Mutating a nanobody against a y4mF family transcriptional regulator

The target is a y4mF family transcriptional regulator from Clostridium.

Target sequence: MIQKARFNKKLTQKELGKLLGVNQSYISKIENRKTKSLSVNKILVLSSILELDPIEVFKFIAGL

Starting nanobody, numbered sequentially along the chain: QVQLVESGGGLVQAGGSLRLSCAASGFTSNIIRSYWYRQAPGKEREWVAAISLEDGSTRYADSVKGRFTISRDNAKNTVYLQMNSLKPEDTAVYYCNVWELVSSYRIASYWGQGTQVTVSA

Predicted starting complex, target first:
């Protein structure tokens, strides 16, 4: 979900990290579902960047 | 009112060059990324090039690497696509796409109406 959307926007993990205010490794953790902690504000920004439904992004990150 | 005006398209022979422009106006905040896309008749829109306005980094589709160059004139708020060694398969409508950082929570995306590029054999 997240990785495919990032590729569709032609963003590297580093570039997406800059936009989200996190480093590249944290983007990797998000995409590989290795973290379940992301603030509501960052979920909204991430969803805006990737043009995804914020509810679906929340579900992805939370493992639902 | 946000406006994107593409120009520079036209008819050119294979091997020729064109320079496309995308002039942006009416933005109230920072433009942070710009893209060029193209769409040939009967095909899906495909990505061509991207530029990050924060650090100037550029990326290109494999089909155009070494032939096309994306650039920006910050003073004119304009993004360019220099297209060299044009091939008939480059024939398409070319669109610019611009991202504006509207707030700390939202990035807005705007599209131009497109400019036709036709490359004859």
């Amino acid at each position: 979900m997240i990785q495919k959307a990032r590729f569709n926007k032609k963003l590297t993990q580093k570039e997406l990290g800059k936009l989200l205010g996190v480093n590249q490794s944290y983007i990797s953790k998000i995409e590989n579902r290795k973290t379940k902690s992301l603030s509501v504000n960052k979920i909204l920004v991430l969803s805006s960047i990737l043009e995804l439904d914020p509810i679906e992004v929340f579900k992805f990150i939370a493992g639902l | 009112q946000v406006q994107l005006v593409e120009s520079g398209g036209g008819l050119v022979q294979a091997g020729g060059s064109l320079r496309l422009s995308c002039a942006a106006s009416g933005f109230t905040s920072n433009i942070i990324r710009s893209y060029w896309y193209r769409q040939a008749p009967g095909k899906e829109r495909e990505w061509v090039a991207a530029i990050s306005l924060e650090d100037g980094s550029t990326r290109y589709a494999d089909s155009v690497k070494g032939r096309f160059t994306i650039s920006r004139d910050n003073a004119k708020n304009t993004v360019y696509l220099q297209m060299n060694s044009l091939k008939p398969e480059d024939t398409a409508v070319y669109y610019c796409n611009v991202w504006e950082l509207v707030s700390s929570y939202r990035i807005a995306s705007y599209w131009g109406q497109g400019t036709q590029v036709t490359v004859s054999a």

All structures here are generated by a model, and the binding effects are predicted from them rather than measured.

The first variant changes serine 109 to glutamate in the nanobody's CDR3, and predicted affinity increases. Ser109 only grazes target Glu51, whereas the longer, negatively charged Glu109 forms a salt bridge with target Lys9. That attraction apparently outweighs the like charge of nearby Glu51. Elsewhere, binder Arg59 gains contact with target Glu15, and binder Arg33 loses a hydrogen bond to the target's Lys10 backbone. This variant becomes the reference, the best design so far, on which further mutations are made.

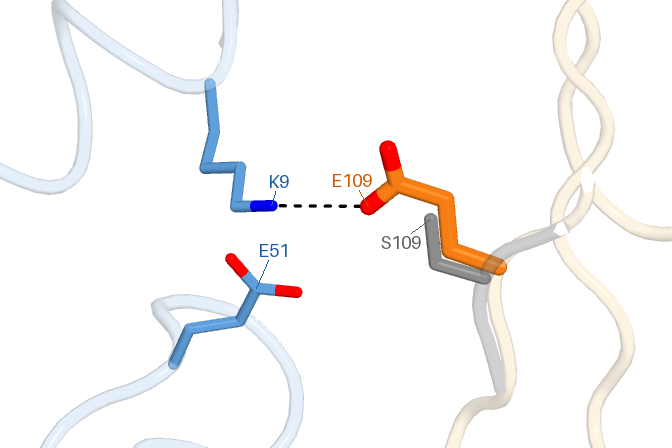
Serine 109 to glutamate beside target Lys9 and Glu51, with the old side chain gray, the new one orange and target residues blue. The close-ups each come from a single predicted structure, whose polar contacts are dashed; only those that persist from model to model count as bonds in the text.

Mutating arginine 33 to phenylalanine in CDR1 is predicted to be strongly deleterious. Arg33 lies against target Leu11 and forms a salt bridge with target Glu15. An aromatic ring cannot replace that charge pairing, which may explain the loss, although the variant cannot be placed reliably on the target.

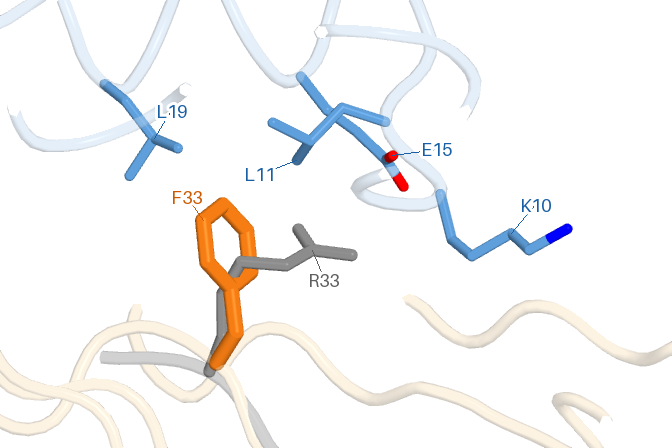
Arginine 33 to phenylalanine, overlaid on the reference pose, with target Lys10, Leu11, Glu15 and Leu19.

In CDR3, isoleucine 107 to alanine gives a large predicted loss. Ile107 rests its side chain on target Ile49 and hydrogen-bonds through its backbone to target Ser48. No dependable binding pose emerges with alanine, whose methyl group is probably too small to cover this nonpolar patch of helix.

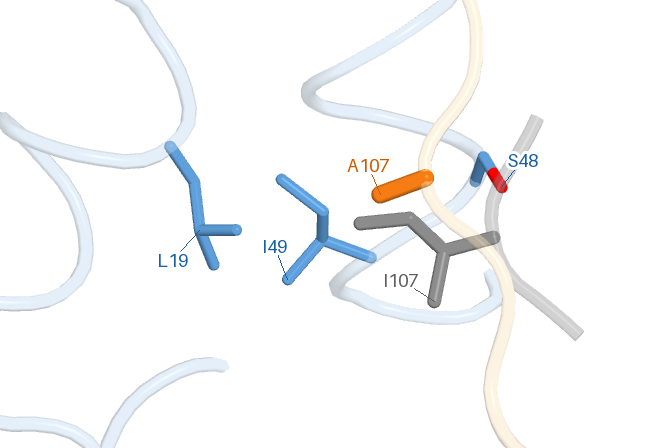
Isoleucine 107 to alanine, with target Leu19, Ser48 and Ile49.

With serine 52 to aspartate in CDR2, the modelled interface improves greatly. Ser52 has no persistent contact, but Asp52 forms a salt bridge with target Lys18. Binder Glu54 now pairs with Lys18 too, as binder Asp55 does in the starting design. Surrounding this positive side chain with carboxylates likely accounts for the gain. The new reference carries Asp52 and Glu109.

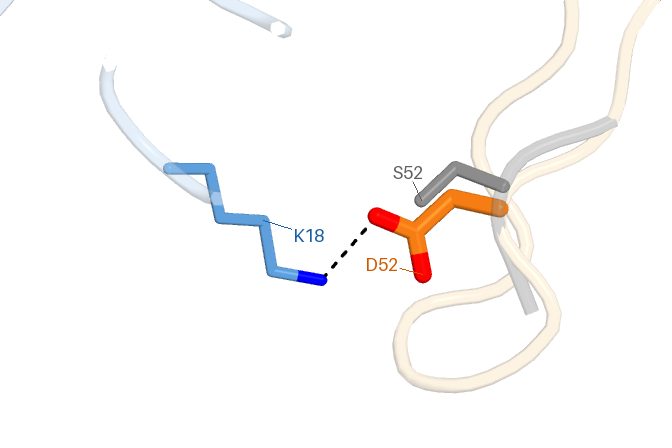
Serine 52 to aspartate, with target Lys18.

The next variant combines isoleucine 32 to valine in CDR1 with leucine 101 to valine in CDR3, and is predicted to bind better. Position 32 just brushes target Leu19 before and after, and position 101 has no lasting contact in either form. Binder Ile107 gains contact with Leu19, perhaps through a small loop adjustment, but neither mutation can be credited separately. Both join the reference.

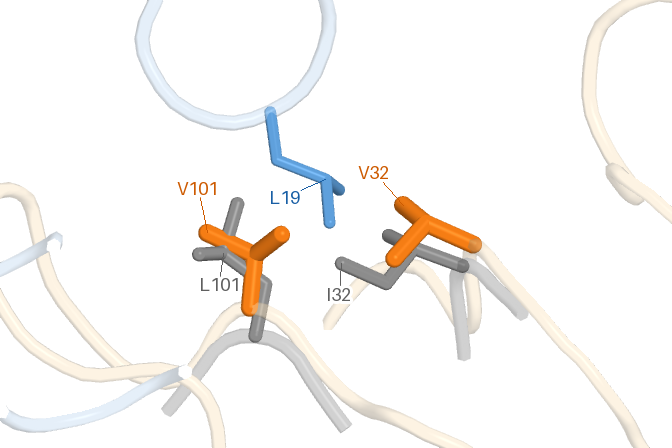
Isoleucine 32 to valine and leucine 101 to valine, with target Leu19.

Changing tryptophan 99 to tyrosine in CDR3 sharply decreases predicted affinity. The broad indole of Trp99 contacts target Lys9, Leu11, Leu19 and Ile49. Tyrosine is also aromatic, but its smaller ring probably cannot span this surface, and the variant's position on the target is uncertain.

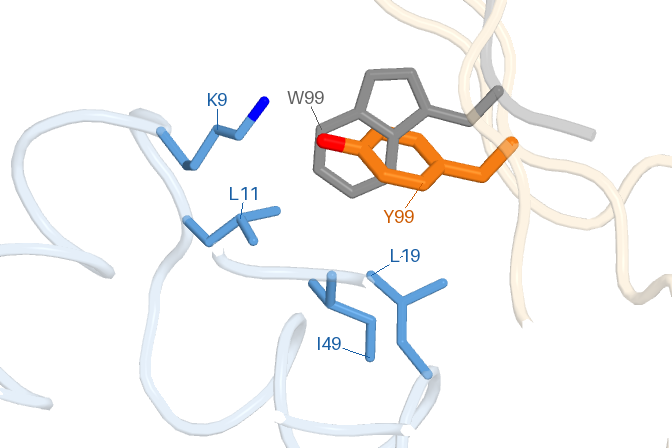
Tryptophan 99 to tyrosine, with target Lys9, Leu11, Leu19 and Ile49.

Tyrosine 35 to arginine in CDR1 produces a large predicted loss. Tyr35 hydrogen-bonds to the backbone of target Lys9 and Lys10 and lies against Lys10, while Arg35 retains only the bond to Lys9. Binder Arg33, Arg59 and Trp99 also lose packing against target Leu11, Glu15 and Lys9, respectively. A new backbone hydrogen bond between binder Tyr105 and target Val45 does not appear to compensate.

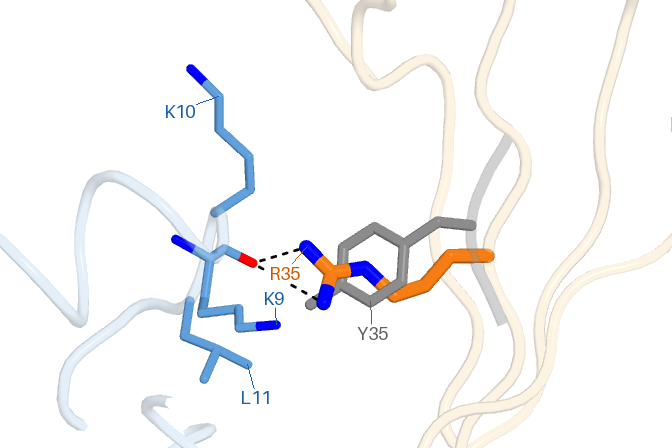
Tyrosine 35 to arginine, with target Lys9, Lys10 and Leu11.

When tyrosine 35 to valine is paired with isoleucine 107 to tyrosine, the modelled interface deteriorates severely. Tyr107 keeps the isoleucine's contacts, reaches target Val45 and adds a hydrogen bond to the target's Leu19 backbone. Val35, however, no longer engages the target, and binder Arg33 and Trp99 lose some packing. The effects cannot be separated, but extra contacts at one position clearly need not improve the whole design.

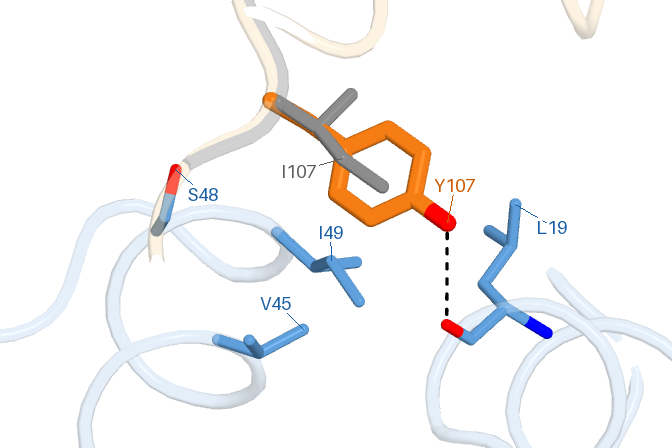
Isoleucine 107 to tyrosine, with target Leu19, Val45, Ser48 and Ile49.

Isoleucine 107 to valine is predicted to be neutral. Val107 preserves the contacts with target Ser48 and Ile49, although both it and binder Arg33 stop packing against target Leu19. Set beside the alanine result, this suggests that a branched nonpolar side chain reaching Ile49 is sufficient. The reference keeps isoleucine.

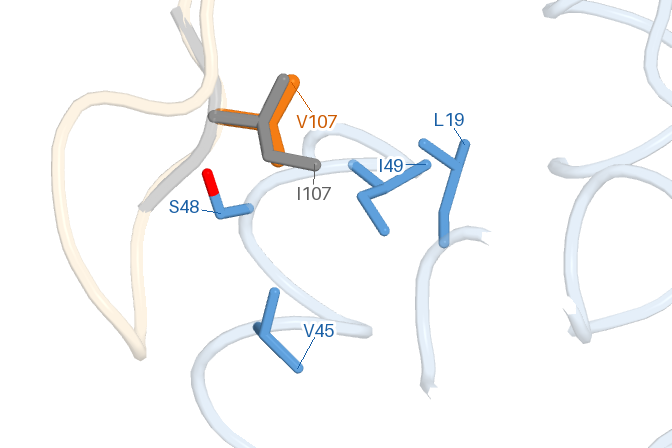
Isoleucine 107 to valine, with target Leu19, Val45, Ser48 and Ile49.

Serine 104 to proline in CDR3 leaves predicted affinity about the same. The backbone of Ser104 hydrogen-bonds to target Asn41, whereas Pro104 only skims target Asn41 and Val45. That bond therefore seems to contribute little. Proline is not carried forward.

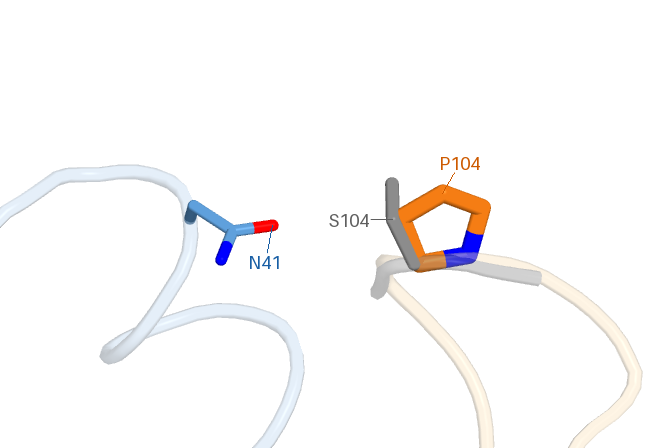
Serine 104 to proline, with target Asn41.

A variant with arginine 33 to glutamine is predicted to bind much worse. In the current reference, Arg33 lies along target Leu11, Glu15 and Leu19 and pairs with the charge of Glu15. The shorter, neutral Gln33 keeps only the packing against Glu15. The pose shifts, and binder Tyr35 loses its hold on target Lys9 and Lys10. Arginine's length and charge together may help position the nanobody.

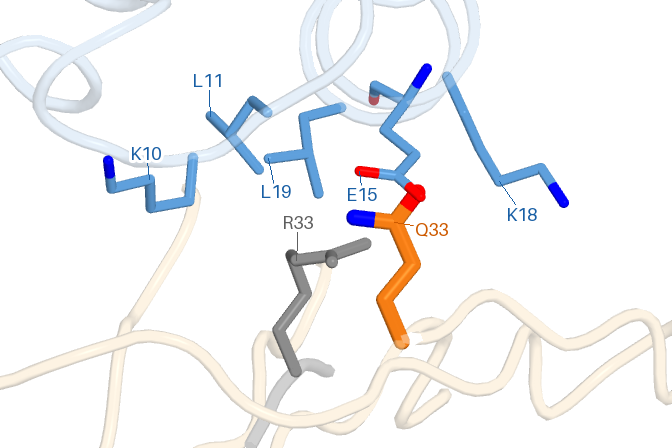
Arginine 33 to glutamine, with target Lys10, Leu11, Glu15, Lys18 and Leu19.

Combining arginine 59 to isoleucine in CDR2 with isoleucine 107 to serine is predicted to be highly deleterious. Arg59 hydrogen-bonds to the target's Lys10 backbone, contacts its Thr12 and forms a salt bridge with its Glu15. Isoleucine cannot make those polar interactions, and serine removes nonpolar bulk facing target Leu19 and Ile49. The variant yields no trustworthy pose, and either mutation or both could be responsible.

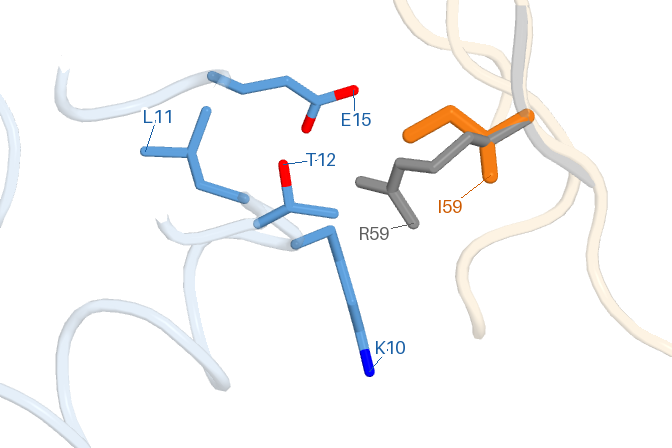
Arginine 59 to isoleucine, overlaid on the reference pose, with target Lys10, Leu11, Thr12 and Glu15.

With tyrosine 35 to valine and serine 104 to asparagine together, predicted affinity decreases. Val35 gives up the tyrosine's contacts, and Asn104 loses the bond to target Asn41, merely brushing target Val45. Binder Arg33 also loses packing against target Glu15 and Leu19. Since position 104 tolerates proline, Val35 is the likelier cause, though it is not isolated here.

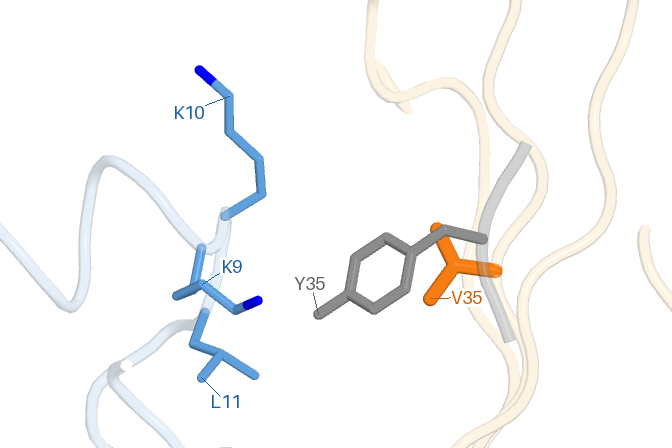
Tyrosine 35 to valine, with target Lys9, Lys10 and Leu11.

Aspartate 52 to valine brings a large predicted loss. Valine cannot form the salt bridge with target Lys18, and the model finds no convincing placement for the variant. Both serine and valine fare much worse than aspartate, which points to negative charge as the useful property.

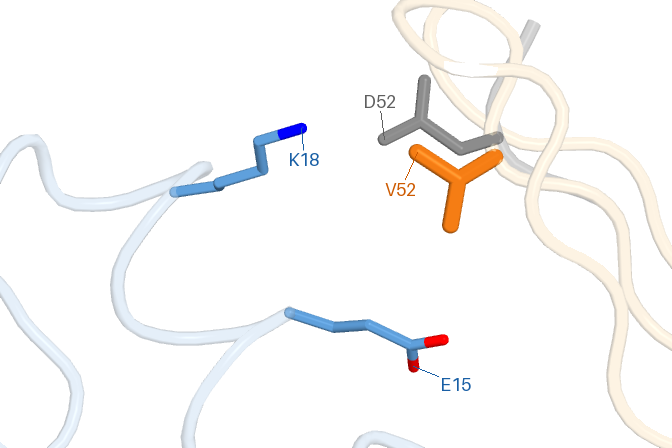
Aspartate 52 to valine, with target Glu15 and Lys18.

In CDR1, serine 34 to alanine is predicted to be neutral. Neither residue makes sustained contact with the target, so removing the hydroxyl presumably costs the interface little. The reference retains serine.

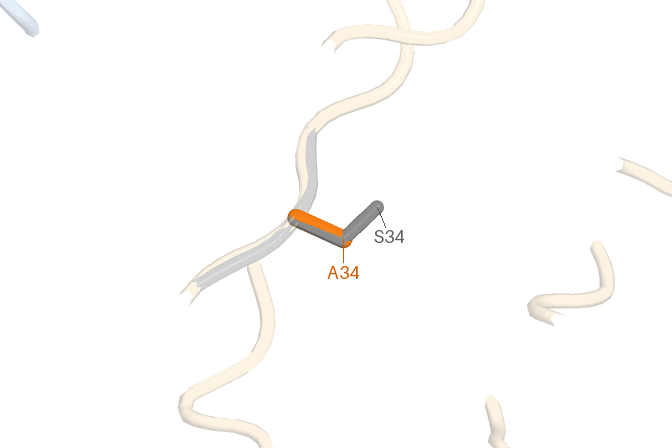
Serine 34 to alanine, with no target residue close enough to draw.

Mutating tyrosine 35 to isoleucine makes the modelled interface deteriorate greatly. Ile35 only grazes target Lys9, and its side chain cannot hydrogen-bond. Binder Arg33 gains a bond to the target's Lys10 backbone but loses packing against its Glu15 and Leu19. Nonpolar bulk alone seems insufficient here.

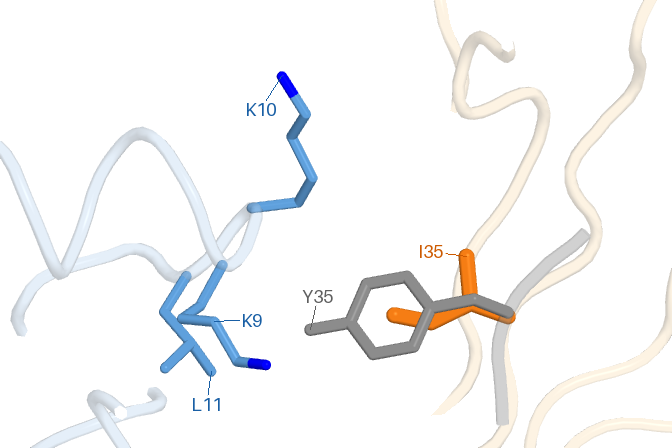
Tyrosine 35 to isoleucine, with target Lys9, Lys10 and Leu11.

With tyrosine 35 to phenylalanine, the nanobody is predicted to bind far worse. The ring still rests on target Lys10, but the hydrogen bonds to the Lys9 and Lys10 backbone disappear. Because only the hydroxyl is removed, this is the clearest sign that those bonds matter.

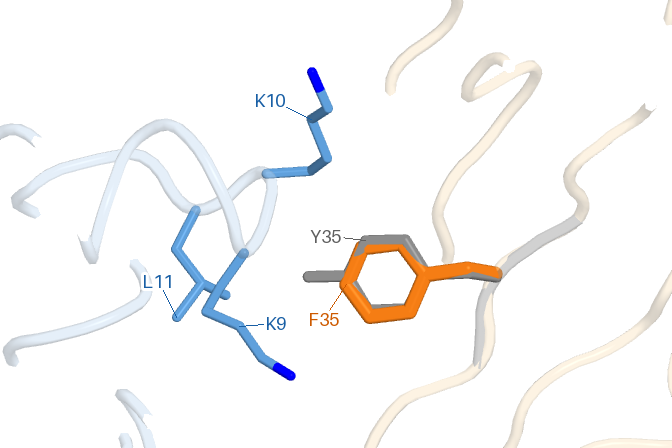
Tyrosine 35 to phenylalanine, with target Lys9, Lys10 and Leu11.

The best design overall carries isoleucine 32 to valine, serine 52 to aspartate, leucine 101 to valine and serine 109 to glutamate. It is predicted to bind far better than the starting nanobody, and its interface is modelled with moderate confidence.

Final sequence: QVQLVESGGGLVQAGGSLRLSCAASGFTSNIVRSYWYRQAPGKEREWVAAIDLEDGSTRYADSVKGRFTISRDNAKNTVYLQMNSLKPEDTAVYYCNVWEVVSSYRIAEYWGQGTQVTVSA

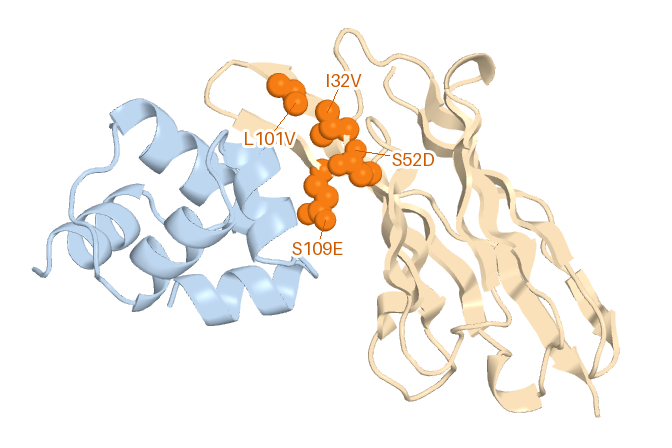
The final complex, with the target pale blue, the binder pale orange and side chains that differ from the start as orange spheres.

Against this target, the predictions favor matched charges around a nonpolar patch. Acidic binder residues suit the target's lysines, with Asp52, Glu54 and Asp55 around Lys18 and Glu109 beside Lys9. Binder Arg33 and Arg59 meet target Glu15, although only Arg33 is tested on its own. The nonpolar patch of target Leu11, Leu19 and Ile49 favors a broad tryptophan at binder position 99 and isoleucine or valine at 107. Position 35 favors tyrosine, whose hydroxyl reaches the target backbone.

Valines at binder positions 32 and 101 are favored as a pair, while 34 and 104 tolerate the single mutations tried. The predictions argue against removing the charge at 33 or 52, shrinking the ring at 99, cutting 107 down to alanine, or replacing Tyr35, even with phenylalanine.